# Design review of a minibinder against a BFN domain-containing protein

The target is a BFN domain-containing protein.

Target sequence: MIEKNSEGSQKNKISNGLIIKKEHLRSTIFPEEVQNEIIDSPYYLLIFISREDVIKIFCFPTQNKMIKKILIKLEEFSPEVVKGISEVLNDLQLNKDILHTTGICYELEKCFYETYLVGETLAEGDITVSMINKKFMAIPRVNRVSIEDIPMINE

Starting binder: MKIEVLSKKVFTREETGRRVAILKVKIIKGDRVFDEELDYYVSENSRSIEFNNLDPSIDEEIFEALFELLEKAVNAGR

Predicted complex (target, then binder):
Amino acid sequence: MIEKNSEGSQKNKISNGLIIKKEHLRSTIFPEEVQNEIIDSPYYLLIFISREDVIKIFCFPTQNKMIKKILIKLEEFSPEVVKGISEVLNDLQLNKDILHTTGICYELEKCFYETYLVGETLAEGDITVSMINKKFMAIPRVNRVSIEDIPMINE
Amino acid sequence: MKIEVLSKKVFTREETGRRVAILKVKIIKGDRVFDEELDYYVSENSRSIEFNNLDPSIDEEIFEALFELLEKAVNAGR
Repeated sequence: MIEKNSEGSQKNKISNGLIIKKEHLRSTIFPEEVQNEIIDSPYYLLIFISREDVIKIFCFPTQNKMIKKILIKLEEFSPEVVKGISEVLNDLQLNKDILHTTGICYELEKCFYETYLVGETLAEGDITVSMINKKFMAIPRVNRVSIEDIPMINE
Repeated sequence: MKIEVLSKKVFTREETGRRVAILKVKIIKGDRVFDEELDYYVSENSRSIEFNNLDPSIDEEIFEALFELLEKAVNAGR
């Protein structure tokens, strides 16, 4: 299978998520002092945000390893579209499961909304990936929705 | 509405000439109080913005005020 051009697979990624178990925290790049101050948890979500001149790393303690990322490509980044997305999340009762949300707009025309969610609610409800996609795609100025499971390193 | 600047870093990248403003702000509007961290990148022909902890309560007035604040920050000292 010949891959599509790199635009579809490369330019639409604004962060990388990874889950680690508590016992693997020691082998991370975090200094020991920081590791000792992190809230104790069986799992940690690491979000890597790579930009031209900086790499940002967020670390979120979580009890649940089932984490999904929703990436929404937007025609424009506006209060109206953010409100529309928020309303869909509320209607699906996913707003309480949000771990982190990023909004970014390159050149004020290549815009993304990205949110990391604890996936347990998605597994328990009558909510499917197809239903989520349909609801977000119904929002004006939403171009594309992608939903992916966040992998756990070494397990 | 009030926007309090908690911290501000503004610099120019030598390699690209790109102007960067990183602001941490507290936004107070009515009963709503929330923090936001903004990265703003300006080069000759482009502008890029990132909300590092996007709050769903952001509205048009807040959005416009934040852009005005970011523009003032990148133009400071010119």

All structures and binding outcomes here are predictions, untested by experiment.

## 1. R47I

Binder R47, in strand 4, rests against target L108 and makes backbone hydrogen bonds with E107 and L108. R47I is predicted to be deleterious, so the starting design remains the current lead. Isoleucine keeps these interactions, and the contacts do not explain the loss.

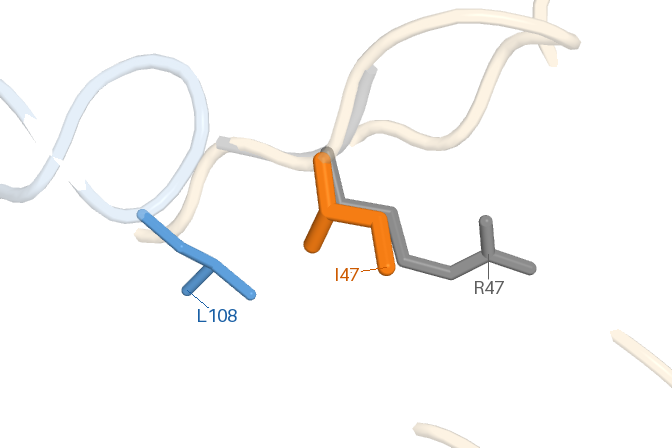
R47I beside target L108, with the old side chain gray, the new one orange and the target's residue blue. Only one of the repeated predictions is pictured each time, with dashes for its possible hydrogen bonds; only those that persist from model to model count as bonds in the text.

## 2. R18A+I49K+D59E

Binder R18 forms salt bridges with target E52 and D53, binder I49 pairs with the target backbone at C105, and binder D59 grazes target P79. Predicted binding is greatly reduced. No reliable pose emerges. Lost salt bridges or a new charge in the pairing strand could be responsible.

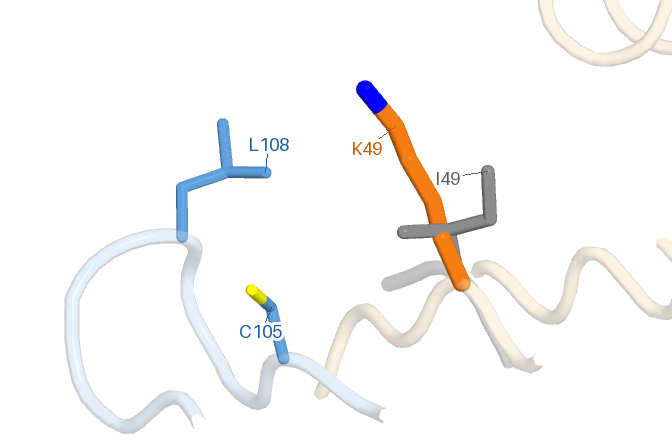
I49K with target C105 and L108.

## 3. T16Y+D55I+F63V

Binder F63, in helix 1, lies against target F77 and P79. In the binder's loops, T16 brushes target E52 and D55 has no lasting partner. The candidate is computed to be highly unfavorable and cannot be placed with confidence. Losing the aromatic ring is a plausible cause, though it is not tested alone.

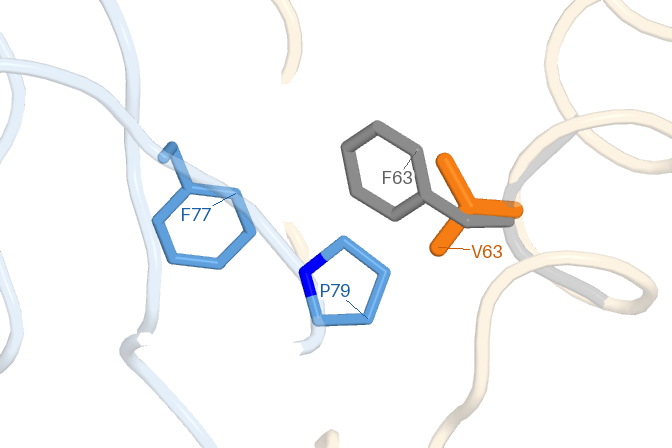
F63V overlaid on the earlier pose, with target F77 and P79.

## 4. E50K+D55K+E60K

Binder E50, in strand 4, forms a salt bridge with target R51 and touches T102 and I104. Binder D55 is free of steady contacts, while binder E60 sits near the like-charged target E80. The candidate is predicted to bind much more weakly.

K50 keeps target I104 and hydrogen bonds to the backbone of target S50, but the R51 bridge disappears, as do those from binder R13 and D39. Charge reversal beside an arginine probably outweighs any relief near E80.

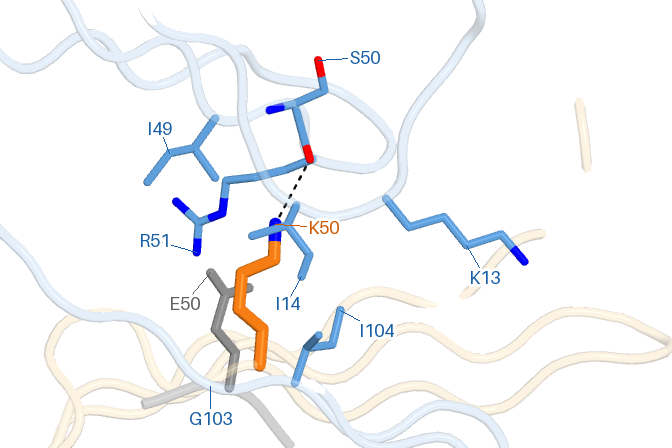
E50K with target S50, R51, G103 and I104 among its neighbors.

## 5. F63W

F63W enlarges the binder ring that covers target F77 and P79. The replacement is predicted to be neutral and is not kept. Tryptophan retains both partners and adds target S78, suggesting room for a larger ring but little reward for it.

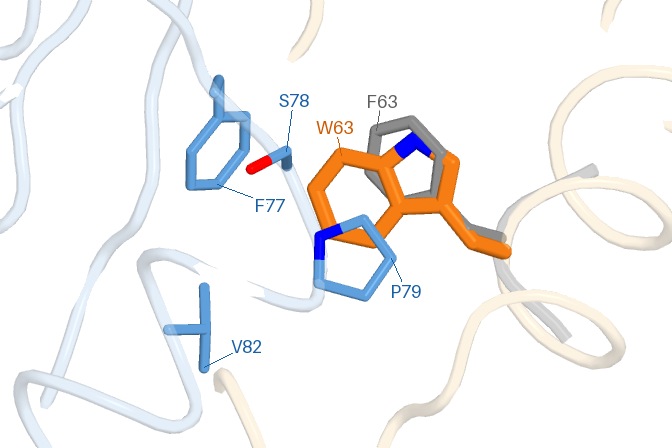
F63W with target F77, S78, P79 and V82.

## 6. D59L

Binder loop residue D59 makes only glancing contact with target P79. D59L is predicted to be strongly deleterious. Leucine reaches target F77 and V82, but the binder shifts, and its strand 4 loses hydrogen bonds to target E107 and K56 and packing against I104. The new hydrophobic contact may draw the binder away from a better arrangement.

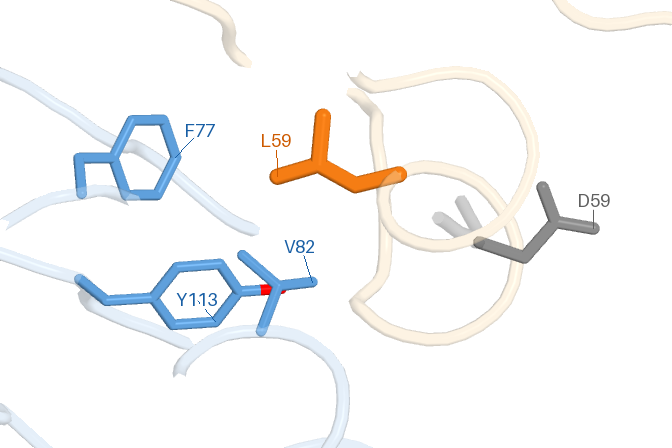
D59L with target F77, V82 and Y113, the old binder overlaid on the new pose.

## 7. S46R

Binder S46, in strand 4, touches target E107. Predicted binding is unchanged by S46R, and the current lead stands. Arginine also touches E107 but forms no salt bridge, which may be why the opposite charge brings no gain.

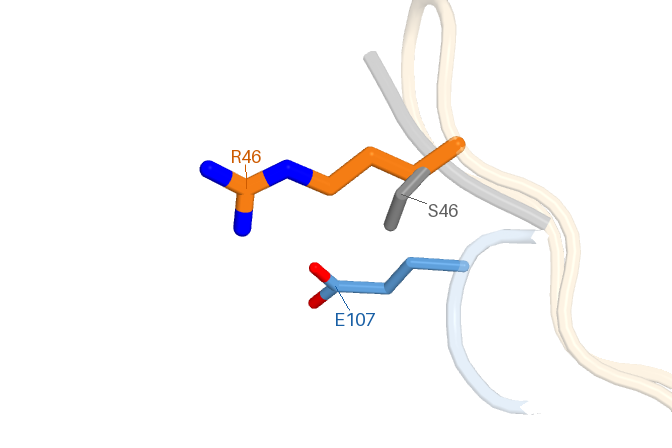
S46R beside target E107.

## 8. S46D+S48E+N52D

Along binder strand 4, S46 meets target E107, S48 meets target Y106 and the E107 backbone, and N52 hydrogen bonds to target K56 and H100. The candidate is far inferior by the score, with no dependable pose. Added acids may repel target E107 and disturb the strand's hydrogen bonds, though their effects cannot be separated.

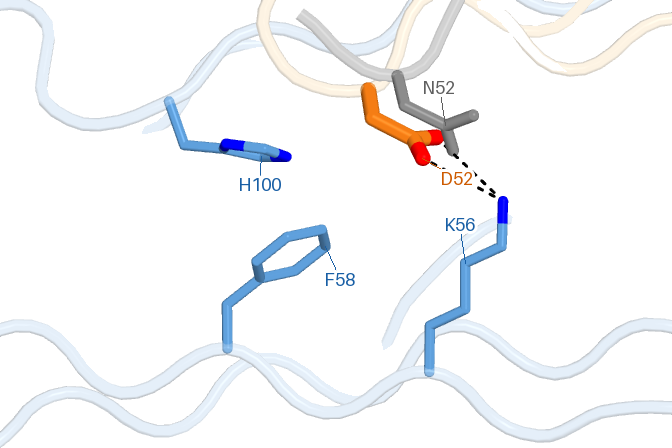
N52D with target K56, F58 and H100.

## 9. L54E+D59E+E60K

Binder loop residue L54 nestles among target F77, V82, T101 and Y113 and pairs with the T101 backbone. Binder D59 and E60 lie near target P79 and E80, respectively. Predicted binding is sharply reduced, and the binder's placement becomes uncertain. The cost of burying glutamate in a largely hydrophobic pocket is a likely contributor.

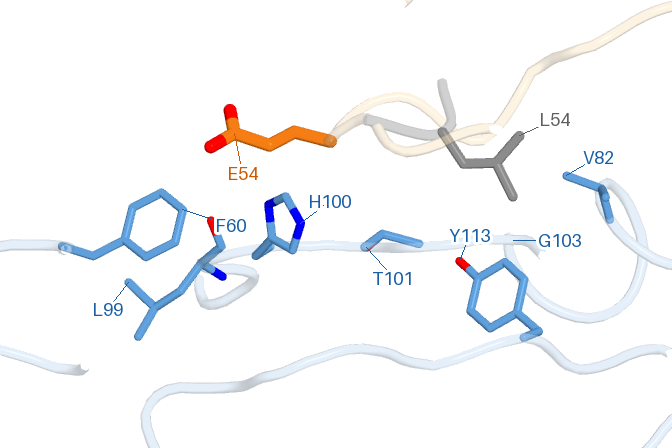
L54E overlaid on the earlier pose, with target F60, V82, T101 and Y113.

## 10. N52Y

Binder N52 hydrogen bonds to target K56 and has a backbone hydrogen bond with H100. N52Y is computed to be unfavorable. Tyrosine keeps both bonds and adds packing against target I49, K56 and F58, but binder F51 loses its packing against target G103. The bulky ring may disturb the neighboring part of the strand.

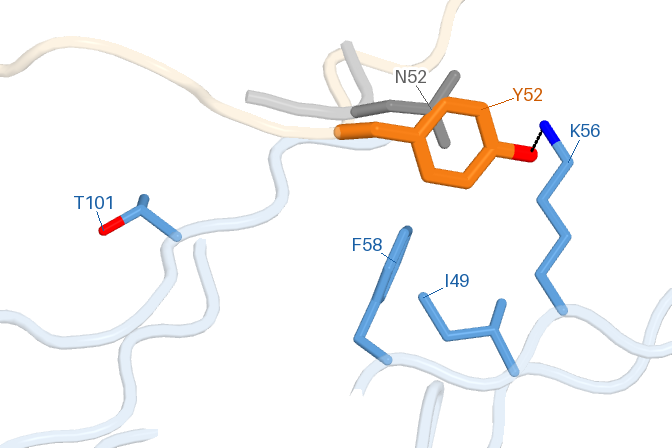
N52Y with target I49, K56, F58 and T101.

## 11. N52H

N52H replaces the same binder asparagine, the partner of target K56 and H100. This candidate is predicted to bind more tightly and becomes the current lead.

Histidine exchanges those hydrogen bonds for packing against target I49 and K56. Binder E37 gains a salt bridge to K56, and binder E50 leans on target R51 in place of T102. A ring smaller than tyrosine's seems to add packing without unsettling binder F51.

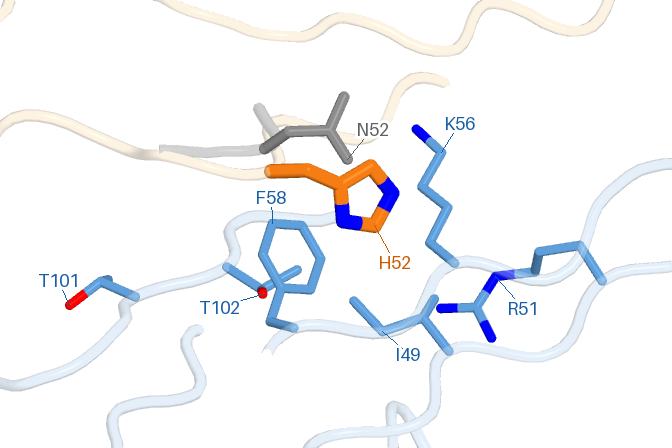
N52H with target I49, R51, K56 and F58.

## 12. F11Y+R13S+E36Q

In strand 1 of the current lead, F11 touches target D53, and R13 forms salt bridges with target E52 and D53. Binder E36 has no steady partner. The combination is predicted to be beneficial and is carried forward with N52H.

Y11 stays against D53, S13 touches E52 and hydrogen bonds to D53, and Q36 remains unengaged. Binder E15 and T16 gain contacts with E52, although E15 also approaches the like-charged D53. The smaller serine may let this loop settle closer, but no single replacement can take the credit.

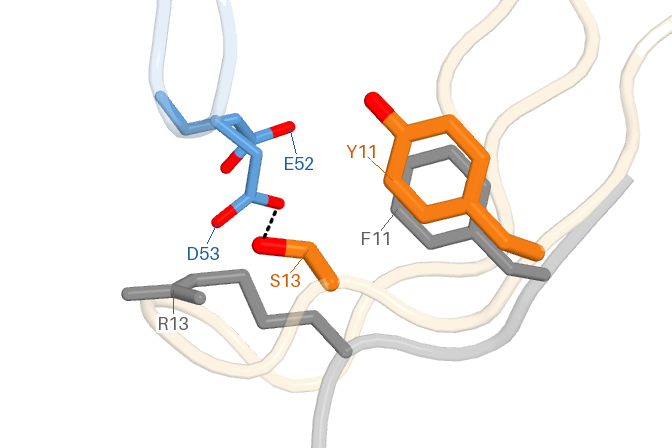
R13S and F11Y with target E52 and D53.

## 13. E14H+H52S+L54Y

Binder E14 skims target D53, binder H52 rests on target I49, and binder L54 fills the pocket beside target T101. The candidate is inferior by the score. H14 gains a backbone hydrogen bond with D53, but S52 loses I49. Y54 keeps target F77 and V82 while losing T101 and Y113. These losses probably outweigh the added bond.

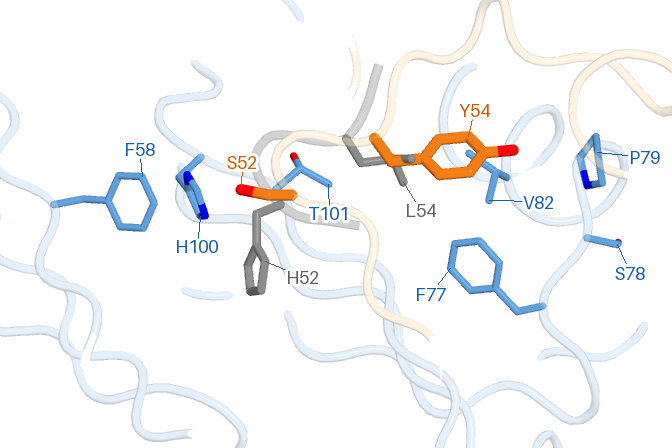
L54Y and H52S with target F58, F77, V82, H100 and T101.

## 14. S48V+S57L+I58E

Binder S48 touches target Y106 and hydrogen bonds to the E107 backbone. In the binder loop, S57 has no steady partner and I58 scarcely reaches target P79. Predicted binding is essentially unchanged, and the replacements are not adopted.

V48 lies against target I104 and Y106, and L57 against target F77 and V82. E58 touches target V82 and K83 and hydrogen bonds to S86. Lost backbone bonds to target E107, from binder S48, and L108, from binder R47, may offset these gains.

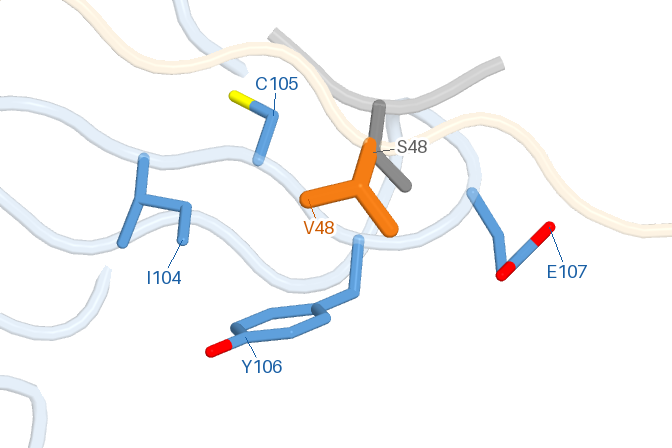
S48V with target I104, C105, Y106 and E107.

## 15. E15K+S46D+S48V

Binder E15 touches target E52 near D53, while binder S46 grazes target E107 and S48 bonds to its backbone. The set is computed to be strongly unfavorable. K15 gains a backbone hydrogen bond with D53, and V48 again meets target I104 and Y106, but D46 puts an acid beside E107. Since S48V also appears in a neutral candidate, that repulsion is a reasonable, unproven suspect.

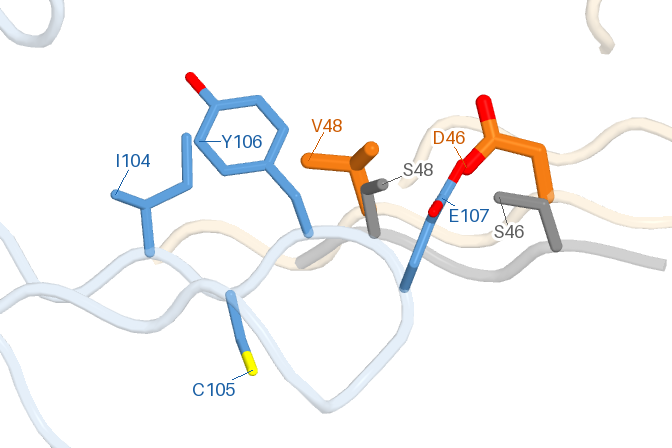
S48V and S46D with target I104, C105, Y106 and E107.

## 16. S48T+E50S+L54Q

Binder S48 and E50 both touch target Y106, E50 bridges to target R51, and binder L54 occupies the hydrophobic pocket. The candidate is predicted to bind far more weakly. T48 lies along target I104 to Y106, S50 holds R51 by a hydrogen bond, and Q54 trades the leucine's partners for target F60. Losing both the salt bridge and the pocket contacts likely explains the drop.

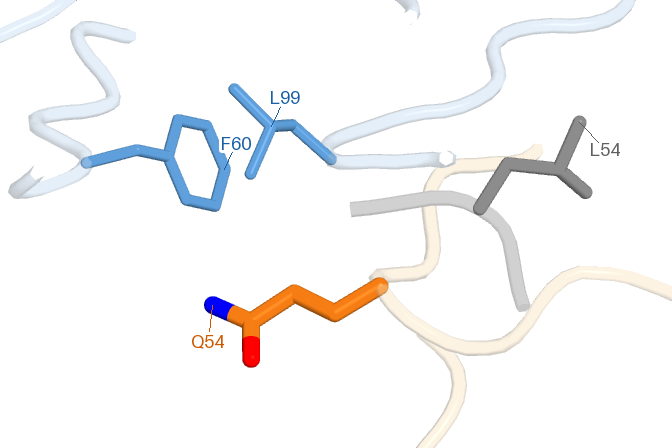
L54Q with target F60 and L99, the old binder overlaid on the new pose.

## 17. G77V

Binder G77, near the C terminus, has no persistent contact with the target. G77V is predicted to be neutral and is not retained. Valine finds no partner either, as expected for a position outside the interface.

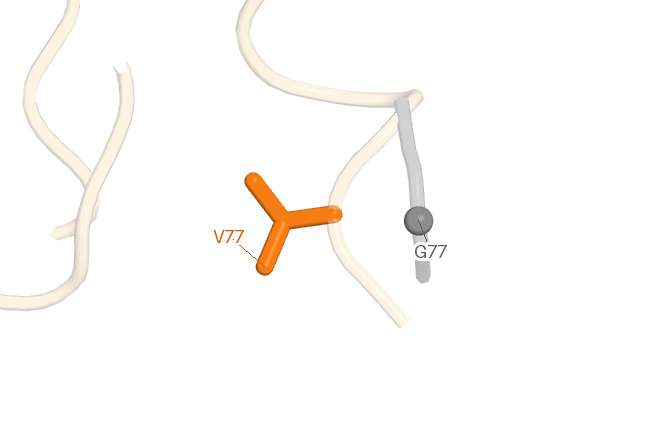
G77V, with no target residue near enough to draw.

## 18. E15R+S48N+L54Y

Binder E15 touches target E52, binder S48 meets target Y106 and E107, and binder L54 holds the pocket and the target T101 backbone. Predicted binding is greatly reduced. R15 bonds to the E52 backbone and N48 preserves the serine's contacts, but Y54 again loses target T101 and Y113. The repeat suggests that tyrosine fits this pocket poorly, although L54Y is never tested alone.

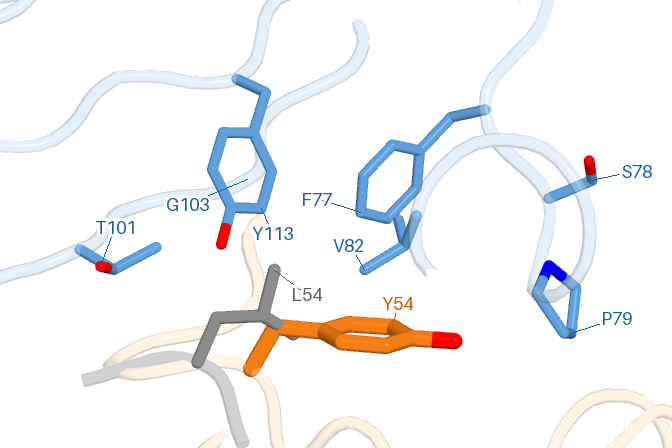
L54Y with target F77, V82, T101 and Y113.

## 19. I58E

Binder loop residue I58 makes only marginal contact with target P79. On its own, I58E is predicted to be highly deleterious. Glutamate finds no steady partner, the pose shifts, and binder Y11, E15 and E50 lose packing against target D53, E52 and Y106, respectively.

Isoleucine may support the loop's shape, though the contacts do not establish this. The same replacement is tolerated in candidate 14, perhaps because the neighboring S57L supplies another hydrophobic side chain.

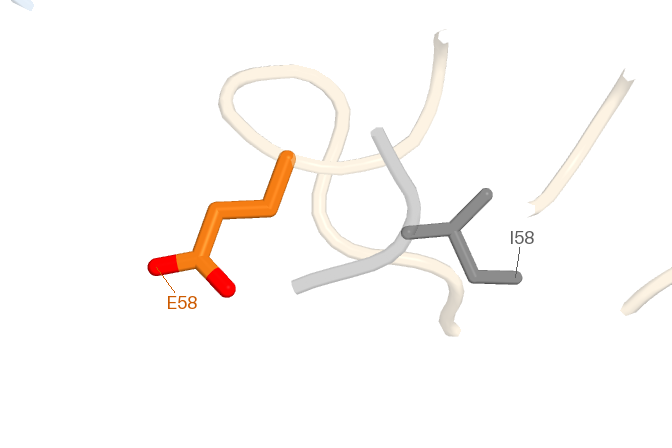
I58E, the old binder overlaid on the new pose, with no target residue near enough to draw.

## The final design and what the target wants

The best design is candidate 12, which carries F11Y+R13S+E36Q+N52H. Its predicted binding is greatly improved over the start, and its interface is modelled with confidence.

Final binder: MKIEVLSKKVYTSEETGRRVAILKVKIIKGDRVFDQELDYYVSENSRSIEFHNLDPSIDEEIFEALFELLEKAVNAGR

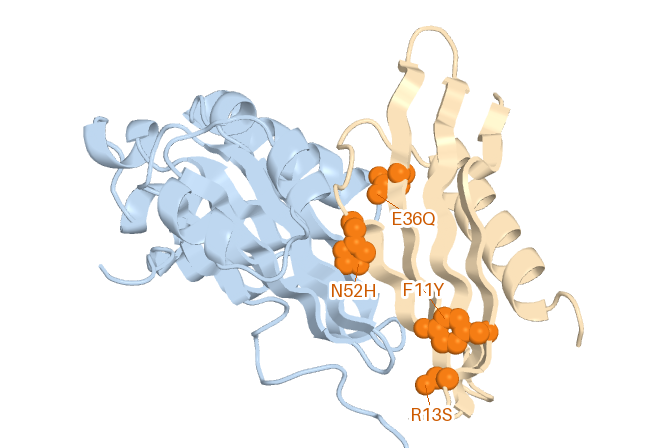
The final complex, with the target pale blue, the binder pale orange and side chains that differ from the start as orange spheres.

The predictions favor a binder whose strand 4 and following loop pair with the target backbone: binder R47 with target E107 and L108, I49 with C105, F51 with G103, and N53 and L54 with T101. On this framework they favor a glutamate at binder position 50 facing target R51, a compact histidine ring at 52 against target I49, and a leucine at 54 among target F77, V82, T101 and Y113. Aromatic rings at binder positions 51 and 63 cover target F77, with tryptophan tolerated at 63.

Around this core, the favored design meets target E52 and D53 with polar Y11, S13 and T16 and basic R18, and meets target K56 with acidic D39. It also keeps R47, I58 and D59, where single replacements reduce predicted binding.

The predictions argue against tyrosine at binder position 52 and, on evidence from combined replacements only, against an acid at 46, lysine at 49 or 50, polar or bulky residues at 54 and a small side chain at 63. Added hydrophobic contact brings no predicted gain where it costs the strand its fit against the target.